Designing an antibody against a Cohnella Rieske domain-containing protein

The target is a Rieske domain-containing protein from Cohnella, or possibly one domain of it: MSEQWNRHEVCAEGELLPGMRKVITIRKQEVVVLNVDGQLYAIQNRCPHMGVPLEYGAVCGTMVPSEPGSHVYGCHNMIIKCPLHGWEYSLESGQNIFALEKVKIRTYKVNVDDNTVYVLTPIR

The starting antibody Fv, with its heavy and light chains each numbered sequentially, is: VH: EVQLVESGAEVKKPGSSVKVSCMASGGSSDIPTFSWVRQAPGQGLEWMGGIIMVLDASNYAQKFQGRVTITADASTSTVYMELSSLRSEDTAVYYCARNGLIYDDDTSVYYMAVWGQGTTVTVSS VL: QSALTQPASLSGSPGQSITISCSGSSSFIESNPAVSWYQQHPGKAPKLIIYDDDKRPSGVSDRLSGSKSGTTASLTISGLQAEDEADYYCSSYYSSLNAVFGGGTKLTVL

In silico complex, binder last:
């Protein structure tokens, strides 16, 4: 099935270096775009818990130096923590890490085209 | 009902710093977020930066990066704005404002709901 | 330079309607952020009069209305009165801690 996408310009690629974050708004929905060690992610900026901005949350997971052979659950997914109470979400899937919570955050595809970063949304 | 009371007028010399306070009173059921806005004589409003008090998370307009620091003391419901390396063009009225927030699902709408009375800062030799 | 552009001044006669425009660059307004409007009388702090494009806070006259279409937000004041003579600013947020104001419009009631 062919999917078509609306593109939303974020910034020039050189303006979103590793460790940086950029927030855009799409129809009053805030999206935070993160560069985590060269990998780009885009997620909803509102934590479902209390509505705080996730852009101020810590990124954790595979960036912890060296526990070789460590099996942190979700260890190959980068995780963002809600800055208020530390609820954890996968940057890749949006899933809450704790199995008892079925809360999910929206994730978005990110594309770089002609040195410009875009967030993609489905055409409705 | 939320009220914001700012500290008194200040006269400063070029090269010095100023720290303006803004005390919030009244109920607080939200995640309190504040803005600092200045207005030079005869000029428009200029957003300087803001803070989410409970997170101690702040951000600044590019023009003020490196010179402005916004902090909060949640125990006293007070927000501070410090501007360093003052110049004559920093002569202005400095307002604090408490942001309003409307959200539904992941929709967010911000606005400056309540304003302080303004603090006049004069920078002169 | 402001990302939001307003006319520097407008004038109208008592009883008339006037519309103040607030235009963003295509890249800014195309993300469709909510617009708020502030009224400022001389020597006073600004006062919120419109939020979320078209909503009025309690206590704001229904003679004031907001709208947004494309890259332009508009504040309309009907039945102009002397008390409407003030400076008017539009504003929008890029994110929770990143806002911008328009340059302001001085409204004169003749």
């Amino acid at each position: 099935m062919s999917e078509q996408w609306n593109r939303h310009e974020v910034c020039a690629e050189g303006e979103l270096l590793p460790g940086m974050r950029k927030v855009i708004t799409i129809r009053k929905q805030e999206v935070v775009v993160l560069n985590v060690d060269g990998q780009l992610y885009a997620i909803q900026n509102r934590c479902p818990h209390m509505g705080v901005p996730l852009e101020y949350g810590a990124v954790c997971g595979t960036m912890v130096p060296s526990e070789p052979g460590s099996h942190v659950y979700g260890c190959h997914n980068m995780i963002i923590k809600c800055p208020l109470h530390g609820w954890e979400y996968s940057l890749e899937s949006g899933q809450n890490i704790f199995a008892l919570e079925k809360v999910k955050i929206r994730t978005y595809k990110v594309n770089v085209d002609d040195n410009t970063v875009y967030v993609l949304t489905p055409i409705r | 009902e939320v009220q914001l009371v700012e500290s008194g007028a200040e006269v400063k010399k070029p090269g010095s710093s100023v720290k303006v306070s803004c005390m919030a009173s009244g109920g607080s059921s939200d995640i309190p977020t504040f803005s600092w806005v200045r207005q030079a004589p005869g000029q428009g409003l200029e957003w300087m930066g803001g803070i989410i008090m409970v997170l101690d998370a702040s951000n600044y307009a590019q023009k003020f990066q490196g010179r402005v620091t916004i902090t909060a003391d949640a125990s006293t419901s007070t927000v501070y704005m410090e501007l360093s390396s003052l110049r004559s063009e920093d002569t202005a009225v400095y307002y604090c404002a408490r942001n309003g927030l409307i959200y539904d699902d992941d929709t967010s709408v911000y606005y400056m709901a309540v304003w302080g009375q303004g603090t006049t800062v004069t920078v002169s030799s | 330079q402001s990302a939001l552009t307003q006319p520097a001044s407008l004038s109208g006669s008592p009883g008339q309607s006037i519309t103040i425009s607030c235009s963003g660059s295509s890249s800014f307004i195309e993300s469709n952020p909510a617009v708020s409007w502030y009224q400022q009388h001389p020597g006073k702090a600004p006062k919120l009069i419109i939020y979320d494009d078209d909503k009025r806070p309690s206590g704001v006259s229904d003679r004031l209305s907001g709208s947004k279409s494309g890259t332009t937000a508009s504040l309309t004041i009907s039945g102009l009165q002397a008390e409407d003579e003030a400076d008017y600013y539009c504003s929008s947020y890029y994110s929770s801690l990143n806002a911008v104001f328009g340059g302001g419009t001085k409204l004169t009631v003749l």

All structures and binding outcomes here are computational predictions, and none has been measured.

1. What happens with heavy-chain A57S, in CDR-H2? The candidate comes out behind the starting design in the prediction, so the start remains the parent. A57 rests its methyl group against target Y56, whereas the serine version cannot be placed on the target with confidence. A plausible inference is that a polar hydroxyl suits this aromatic neighbor less well than a nonpolar group does.

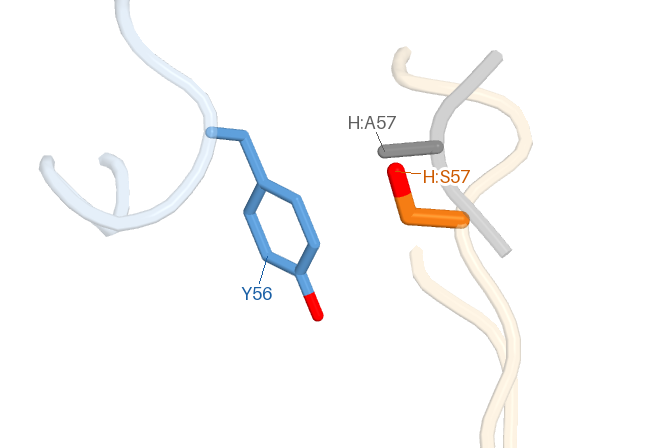
Heavy-chain A57S beside target Y56, with the old side chain in gray, the new one in orange and target residues in blue. Each close-up shows one of several predicted models, with close polar atoms joined by dashes; a bond that most other predictions lack is treated as absent in the text.

2. How does heavy-chain I31W, in CDR-H1, fare? It is predicted to improve binding and becomes the parent. Isoleucine touches only target V52. Tryptophan spreads across target G51, V52 and P53 and hydrogen-bonds to the backbone of M50. Its flat ring, with an NH to donate, seems well matched to a loop offering both nonpolar surface and exposed backbone. Elsewhere, heavy-chain L55 trades target L84 for Y56, and light-chain L97 loses contact with that tyrosine.

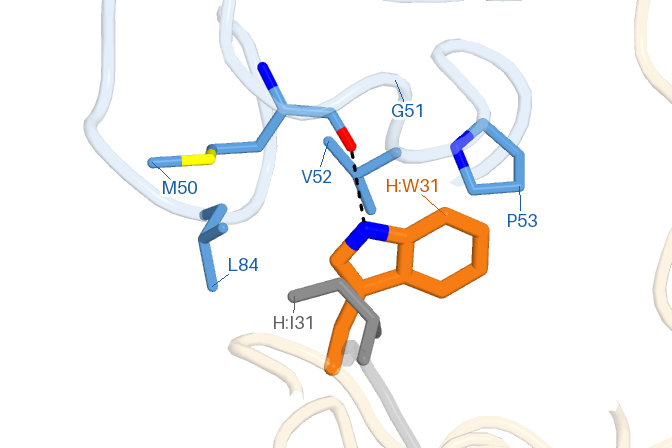
Heavy-chain I31W with target M50, G51, V52, P53 and L84.

3. What about heavy-chain I52V + T107V together with light-chain S31T? This candidate is far inferior by the score, and the parent stays. In the parent, heavy-chain I52 (CDR-H2) lies against target P53 and Y56, heavy-chain T107 (CDR-H3) touches target K28, and light-chain S31 (CDR-L1) makes a backbone-to-backbone hydrogen bond with target R27. The candidate has no reliable bound model, so the responsible mutation is unknown. Each substitution looks mild, but all three fall on interface residues.

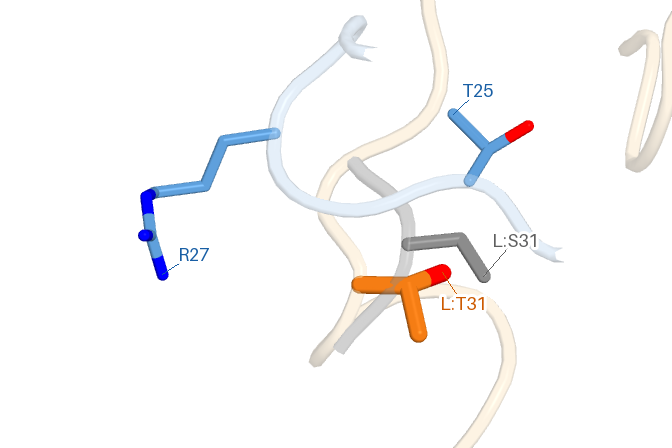
Light-chain S31T with target T25 and R27.

4. Does heavy-chain D30E + D104A make a difference? The pair is predicted to be neutral and is not kept. In CDR-H1, the longer glutamate preserves the contact with target M50 and reaches target H85 for a hydrogen bond. Position 104, in CDR-H3, has no consistent target contact as either residue. Heavy-chain V54 meanwhile loses its contact with target L84, which may offset the new bond.

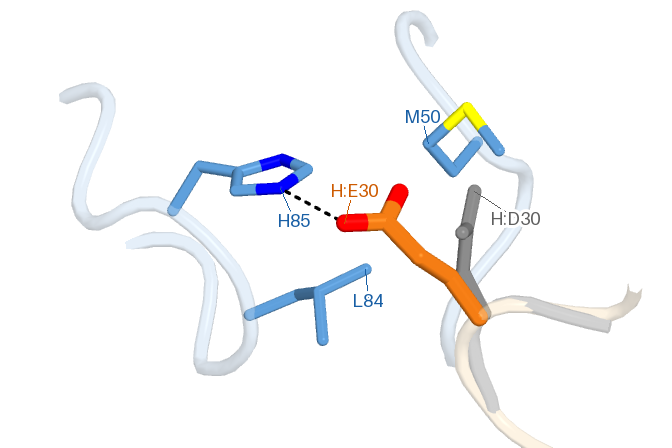
Heavy-chain D30E with target M50, L84 and H85.

5. How does CDR-H3 respond to heavy-chain Y103I + D106E? Predicted binding is about the same, and the parent is unchanged. Y103 covers target R46, M50 and G51 and hydrogen-bonds to the M50 backbone, while isoleucine retains only R46. E106 keeps the aspartate's contact with target Q29, adds a hydrogen bond to it and forms a salt bridge with target R106. Heavy-chain S108, however, lets go of target R46. Gains and losses may simply cancel.

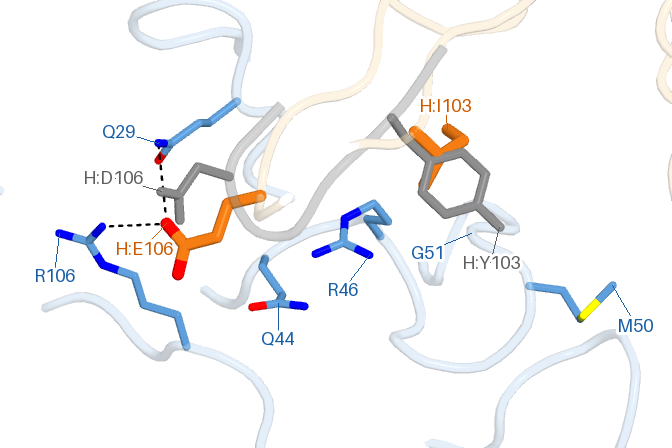
Heavy-chain D106E + Y103I with target Q29, Q44, R46, M50, G51 and R106.

6. What follows from heavy-chain W31L + Y103K with light-chain E30D? The candidate falls far behind in the prediction and is discarded. Its placement on the target is uncertain, so any explanation must come from the parent. Leucine lacks the ring and NH that heavy-chain W31 uses along target M50 to P53, and lysine would bring a positive charge near target R46. Light-chain E30, in CDR-L1, only grazes target T25 and I26. The heavy-chain mutations are the likelier causes, though neither is isolated.

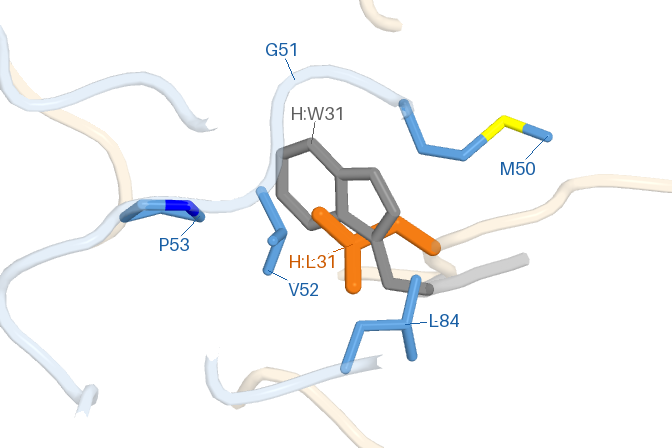
Heavy-chain W31L, overlaid on the parent's pose, with target M50, G51, V52, P53 and L84.

7. What is the effect of heavy-chain L55G + D105E plus light-chain D52K? The combination is predicted to be strongly deleterious and is not carried forward. No dependable bound structure emerges. Glycine removes the CDR-H2 side chain that lies on target Y56 and P83. Light-chain D52, in CDR-L2, forms a salt bridge with target K28, so a lysine there could turn attraction into repulsion. Either change might account for the drop, while heavy-chain D105, in CDR-H3, has no persistent target contact in the parent.

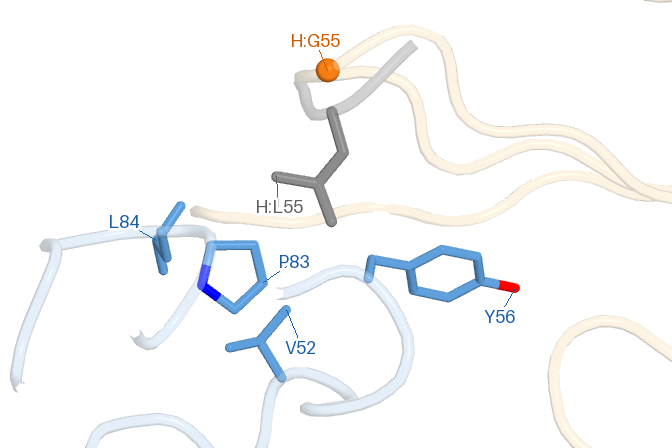
Heavy-chain L55G, overlaid on the parent's pose, with target V52, Y56, P83 and L84.

8. Where does heavy-chain D30Y + S108D + Y110Q land? It comes out level with the parent in the prediction, so the parent stays. Y30 touches target M50 as the aspartate does. In CDR-H3, D108 keeps the backbone bond to target K28, replaces serine's hydrogen bond to target R46 with a salt bridge, and contacts target E30, bonding to its backbone. Q110 gives up tyrosine's packing and hydrogen bond with target E30 and only brushes the surface. Light-chain S96 gains contacts with target E30 and P53. The additions may merely repay the loss at position 110.

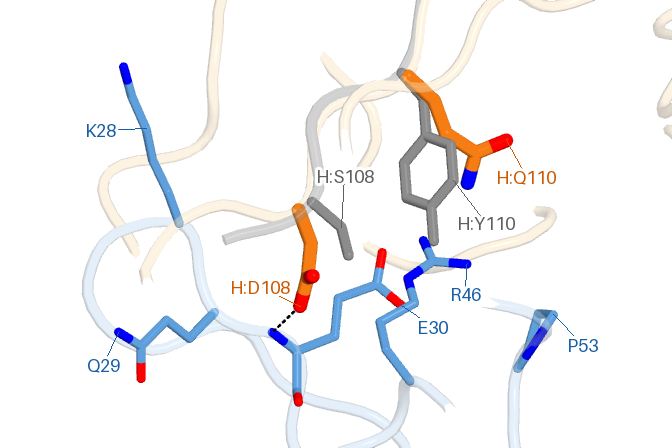
Heavy-chain S108D + Y110Q with target K28, Q29, E30, R46 and P53.

9. Does light-chain Y94R, in CDR-L3, matter? It is predicted to be neutral and is not adopted. Both residues hydrogen-bond to target T25 through their own backbone, which probably explains why such different side chains are interchangeable. Light-chain L97 regains its contact with target Y56, without an evident benefit.

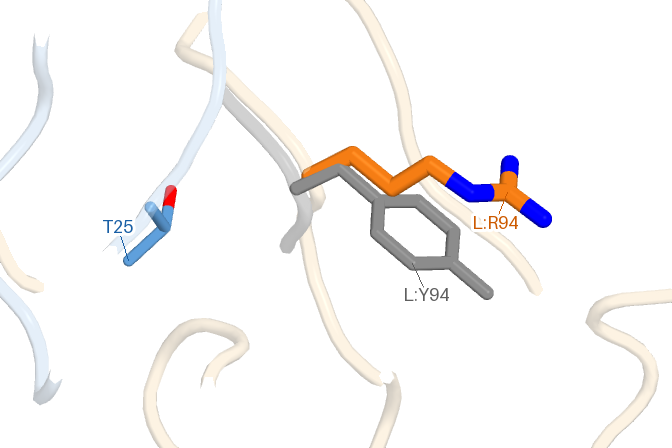
Light-chain Y94R beside target T25.

10. What comes of heavy-chain Y103Q with light-chain N32G? The pair is superior by the score and becomes the parent. Q103 still lies against target R46 and G51, but leaves M50 and hydrogen-bonds to the G51 backbone instead. In CDR-L1, N32 hardly touches target R27 and K28, whereas G32 makes a backbone-to-backbone bond with K28, perhaps because glycine lets the loop bend closer. Heavy-chain L55 regains target L84, heavy-chain V109 meets target K28, and the backbone of heavy-chain D105 bonds to target R46 as heavy-chain S108 releases it. The gain belongs to the two mutations jointly.

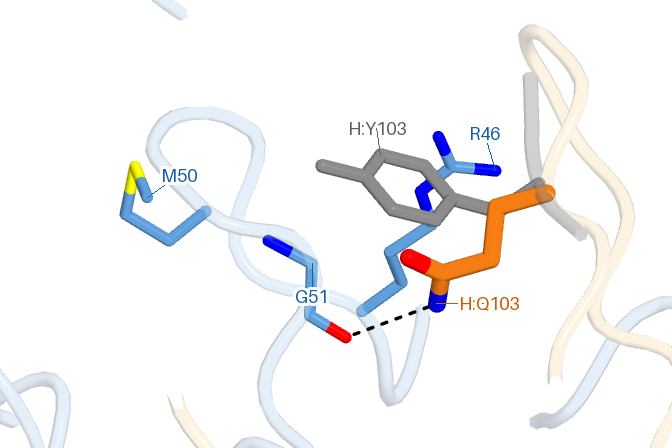
Heavy-chain Y103Q with target R46, M50 and G51.

11. How does heavy-chain A57V + S108T + Y110R compare? It comes out ahead in the prediction and takes over as the parent. V57 offers target Y56 a larger nonpolar group than alanine. T108 preserves the backbone bond with target K28 and also touches target E30, while R110 replaces tyrosine's contacts with that glutamate by a salt bridge. Light-chain S96 picks up target P53 and a hydrogen bond to E55. Heavy-chain L55 and V109 lose target Y56 and K28, respectively, and light-chain Y94 loses its bond to target T25. Charge pairing is an appealing explanation, but no mutation here is tested alone.

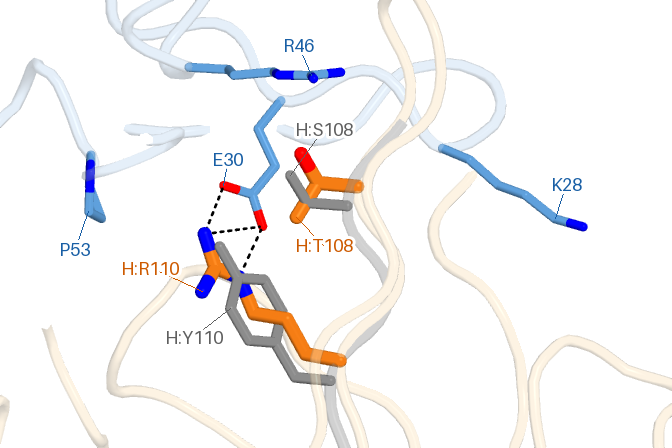
Heavy-chain S108T + Y110R with target K28, E30, R46 and P53.

12. What does light-chain S96Y, in CDR-L3, do? It is predicted to impair binding severely, and serine is retained. S96 sits against target P53 and hydrogen-bonds to target E55 and Y56. Tyrosine keeps P53, reaches target E30 and bonds to the target G51 backbone, but forfeits both original hydrogen bonds. This spot appears to need a small hydroxyl-bearing residue close to the target's helix, which a ring holding its hydroxyl farther out cannot replace.

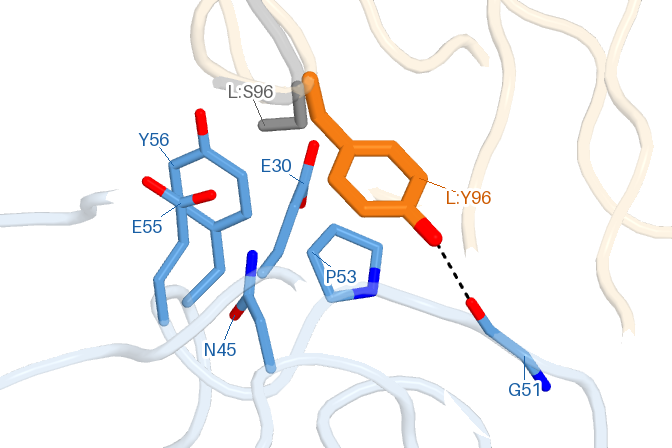
Light-chain S96Y with target E30, N45, G51, P53, E55 and Y56.

13. What happens when heavy-chain D106N removes a charge from CDR-H3? Predicted binding hardly changes, and the parent keeps its aspartate. Asparagine maintains the contact with target Q29 but loses the salt bridge to target R106. That bridge therefore seems to contribute little, consistent with the level outcome when candidate 5 forms one there.

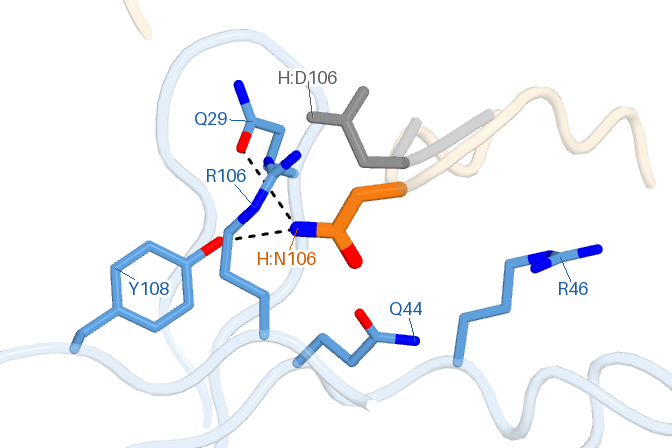
Heavy-chain D106N with target Q29, Q44, R46, R106 and Y108.

14. What about heavy-chain L55F, in CDR-H2? The candidate ties with the parent by the score and is set aside. Phenylalanine covers the same target residues as leucine, V52, P83 and L84, while heavy-chain V54 slips off L84. This nonpolar patch seems to accept either side chain without rewarding the extra bulk.

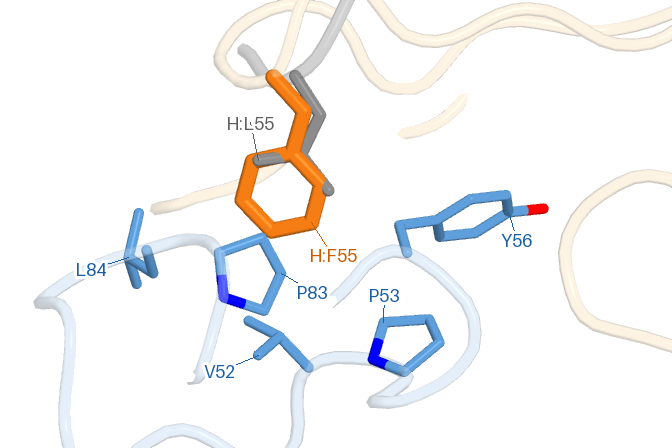
Heavy-chain L55F with target V52, P53, Y56, P83 and L84.

15. How does heavy-chain V57Y with light-chain L97D turn out? It is far inferior by the score, leaving the parent in place. Y57 still touches target Y56. In CDR-L3, D97 exchanges leucine's packing on that tyrosine for a hydrogen bond and puts a negative charge near target E55. Light-chain S96 loses target P53 and its bond to Y56, and heavy-chain V54 loses target L84, although light-chain Y94 recovers its bond to target T25. Charge repulsion is a likely contributor, but crowding by the new ring cannot be excluded.

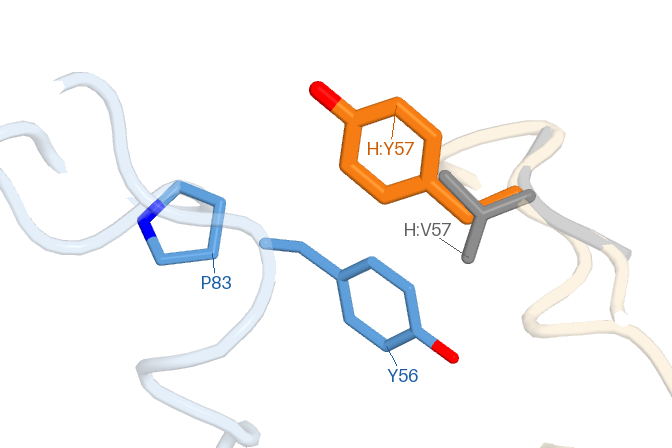
Heavy-chain V57Y with target Y56 and P83.

The best design overall is candidate 11, which carries heavy-chain I31W + A57V + Y103Q + S108T + Y110R and light-chain N32G. It is far ahead of the start in the prediction, and its interface is modelled with confidence.

Its sequence is: VH: EVQLVESGAEVKKPGSSVKVSCMASGGSSDWPTFSWVRQAPGQGLEWMGGIIMVLDVSNYAQKFQGRVTITADASTSTVYMELSSLRSEDTAVYYCARNGLIQDDDTTVRYMAVWGQGTTVTVSS VL: QSALTQPASLSGSPGQSITISCSGSSSFIESGPAVSWYQQHPGKAPKLIIYDDDKRPSGVSDRLSGSKSGTTASLTISGLQAEDEADYYCSSYYSSLNAVFGGGTKLTVL

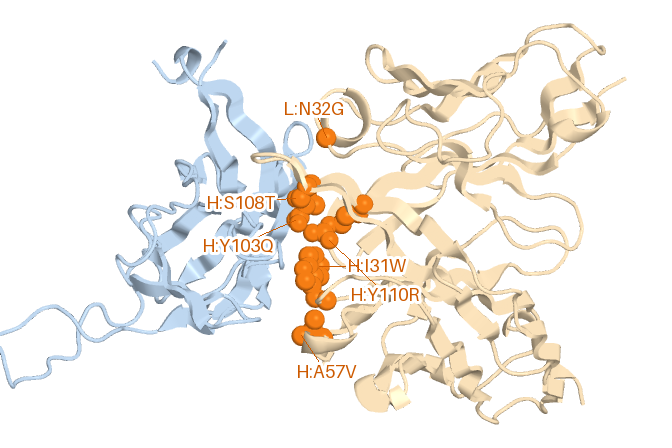
The whole final complex, with the target in pale blue, the antibody in pale orange and the side chains that differ from the start as orange spheres.

What does this target want from a binder? Along target M50 to P53, the predictions favor a broad ring that can donate a hydrogen bond, as heavy-chain W31 does in the only gain traced to a single mutation. Around target P53, Y56, P83 and L84 they favor nonpolar side chains: heavy-chain I52, V54, L55 (or phenylalanine) and V57, and light-chain L97. Beside target E55 and Y56, they favor the small hydroxyl-bearing light-chain S96.

On the polar side, the favored design bonds to the backbone of target R27 and K28 through light-chain S31 and G32 and heavy-chain T108, and to that of target G51 through heavy-chain Q103. It meets target K28 with light-chain D52 and D53, and target E30 with heavy-chain R110, though these contacts are not tested individually. Heavy-chain 30 and 106 and light-chain 94 appear more tolerant.

The predictions argue against serine at heavy-chain 57 and tyrosine at light-chain 96. On the less certain evidence of combined mutations, they also disfavor shrinking heavy-chain W31 or L55, placing positive charge near target K28 or R46, and placing negative charge near target E55.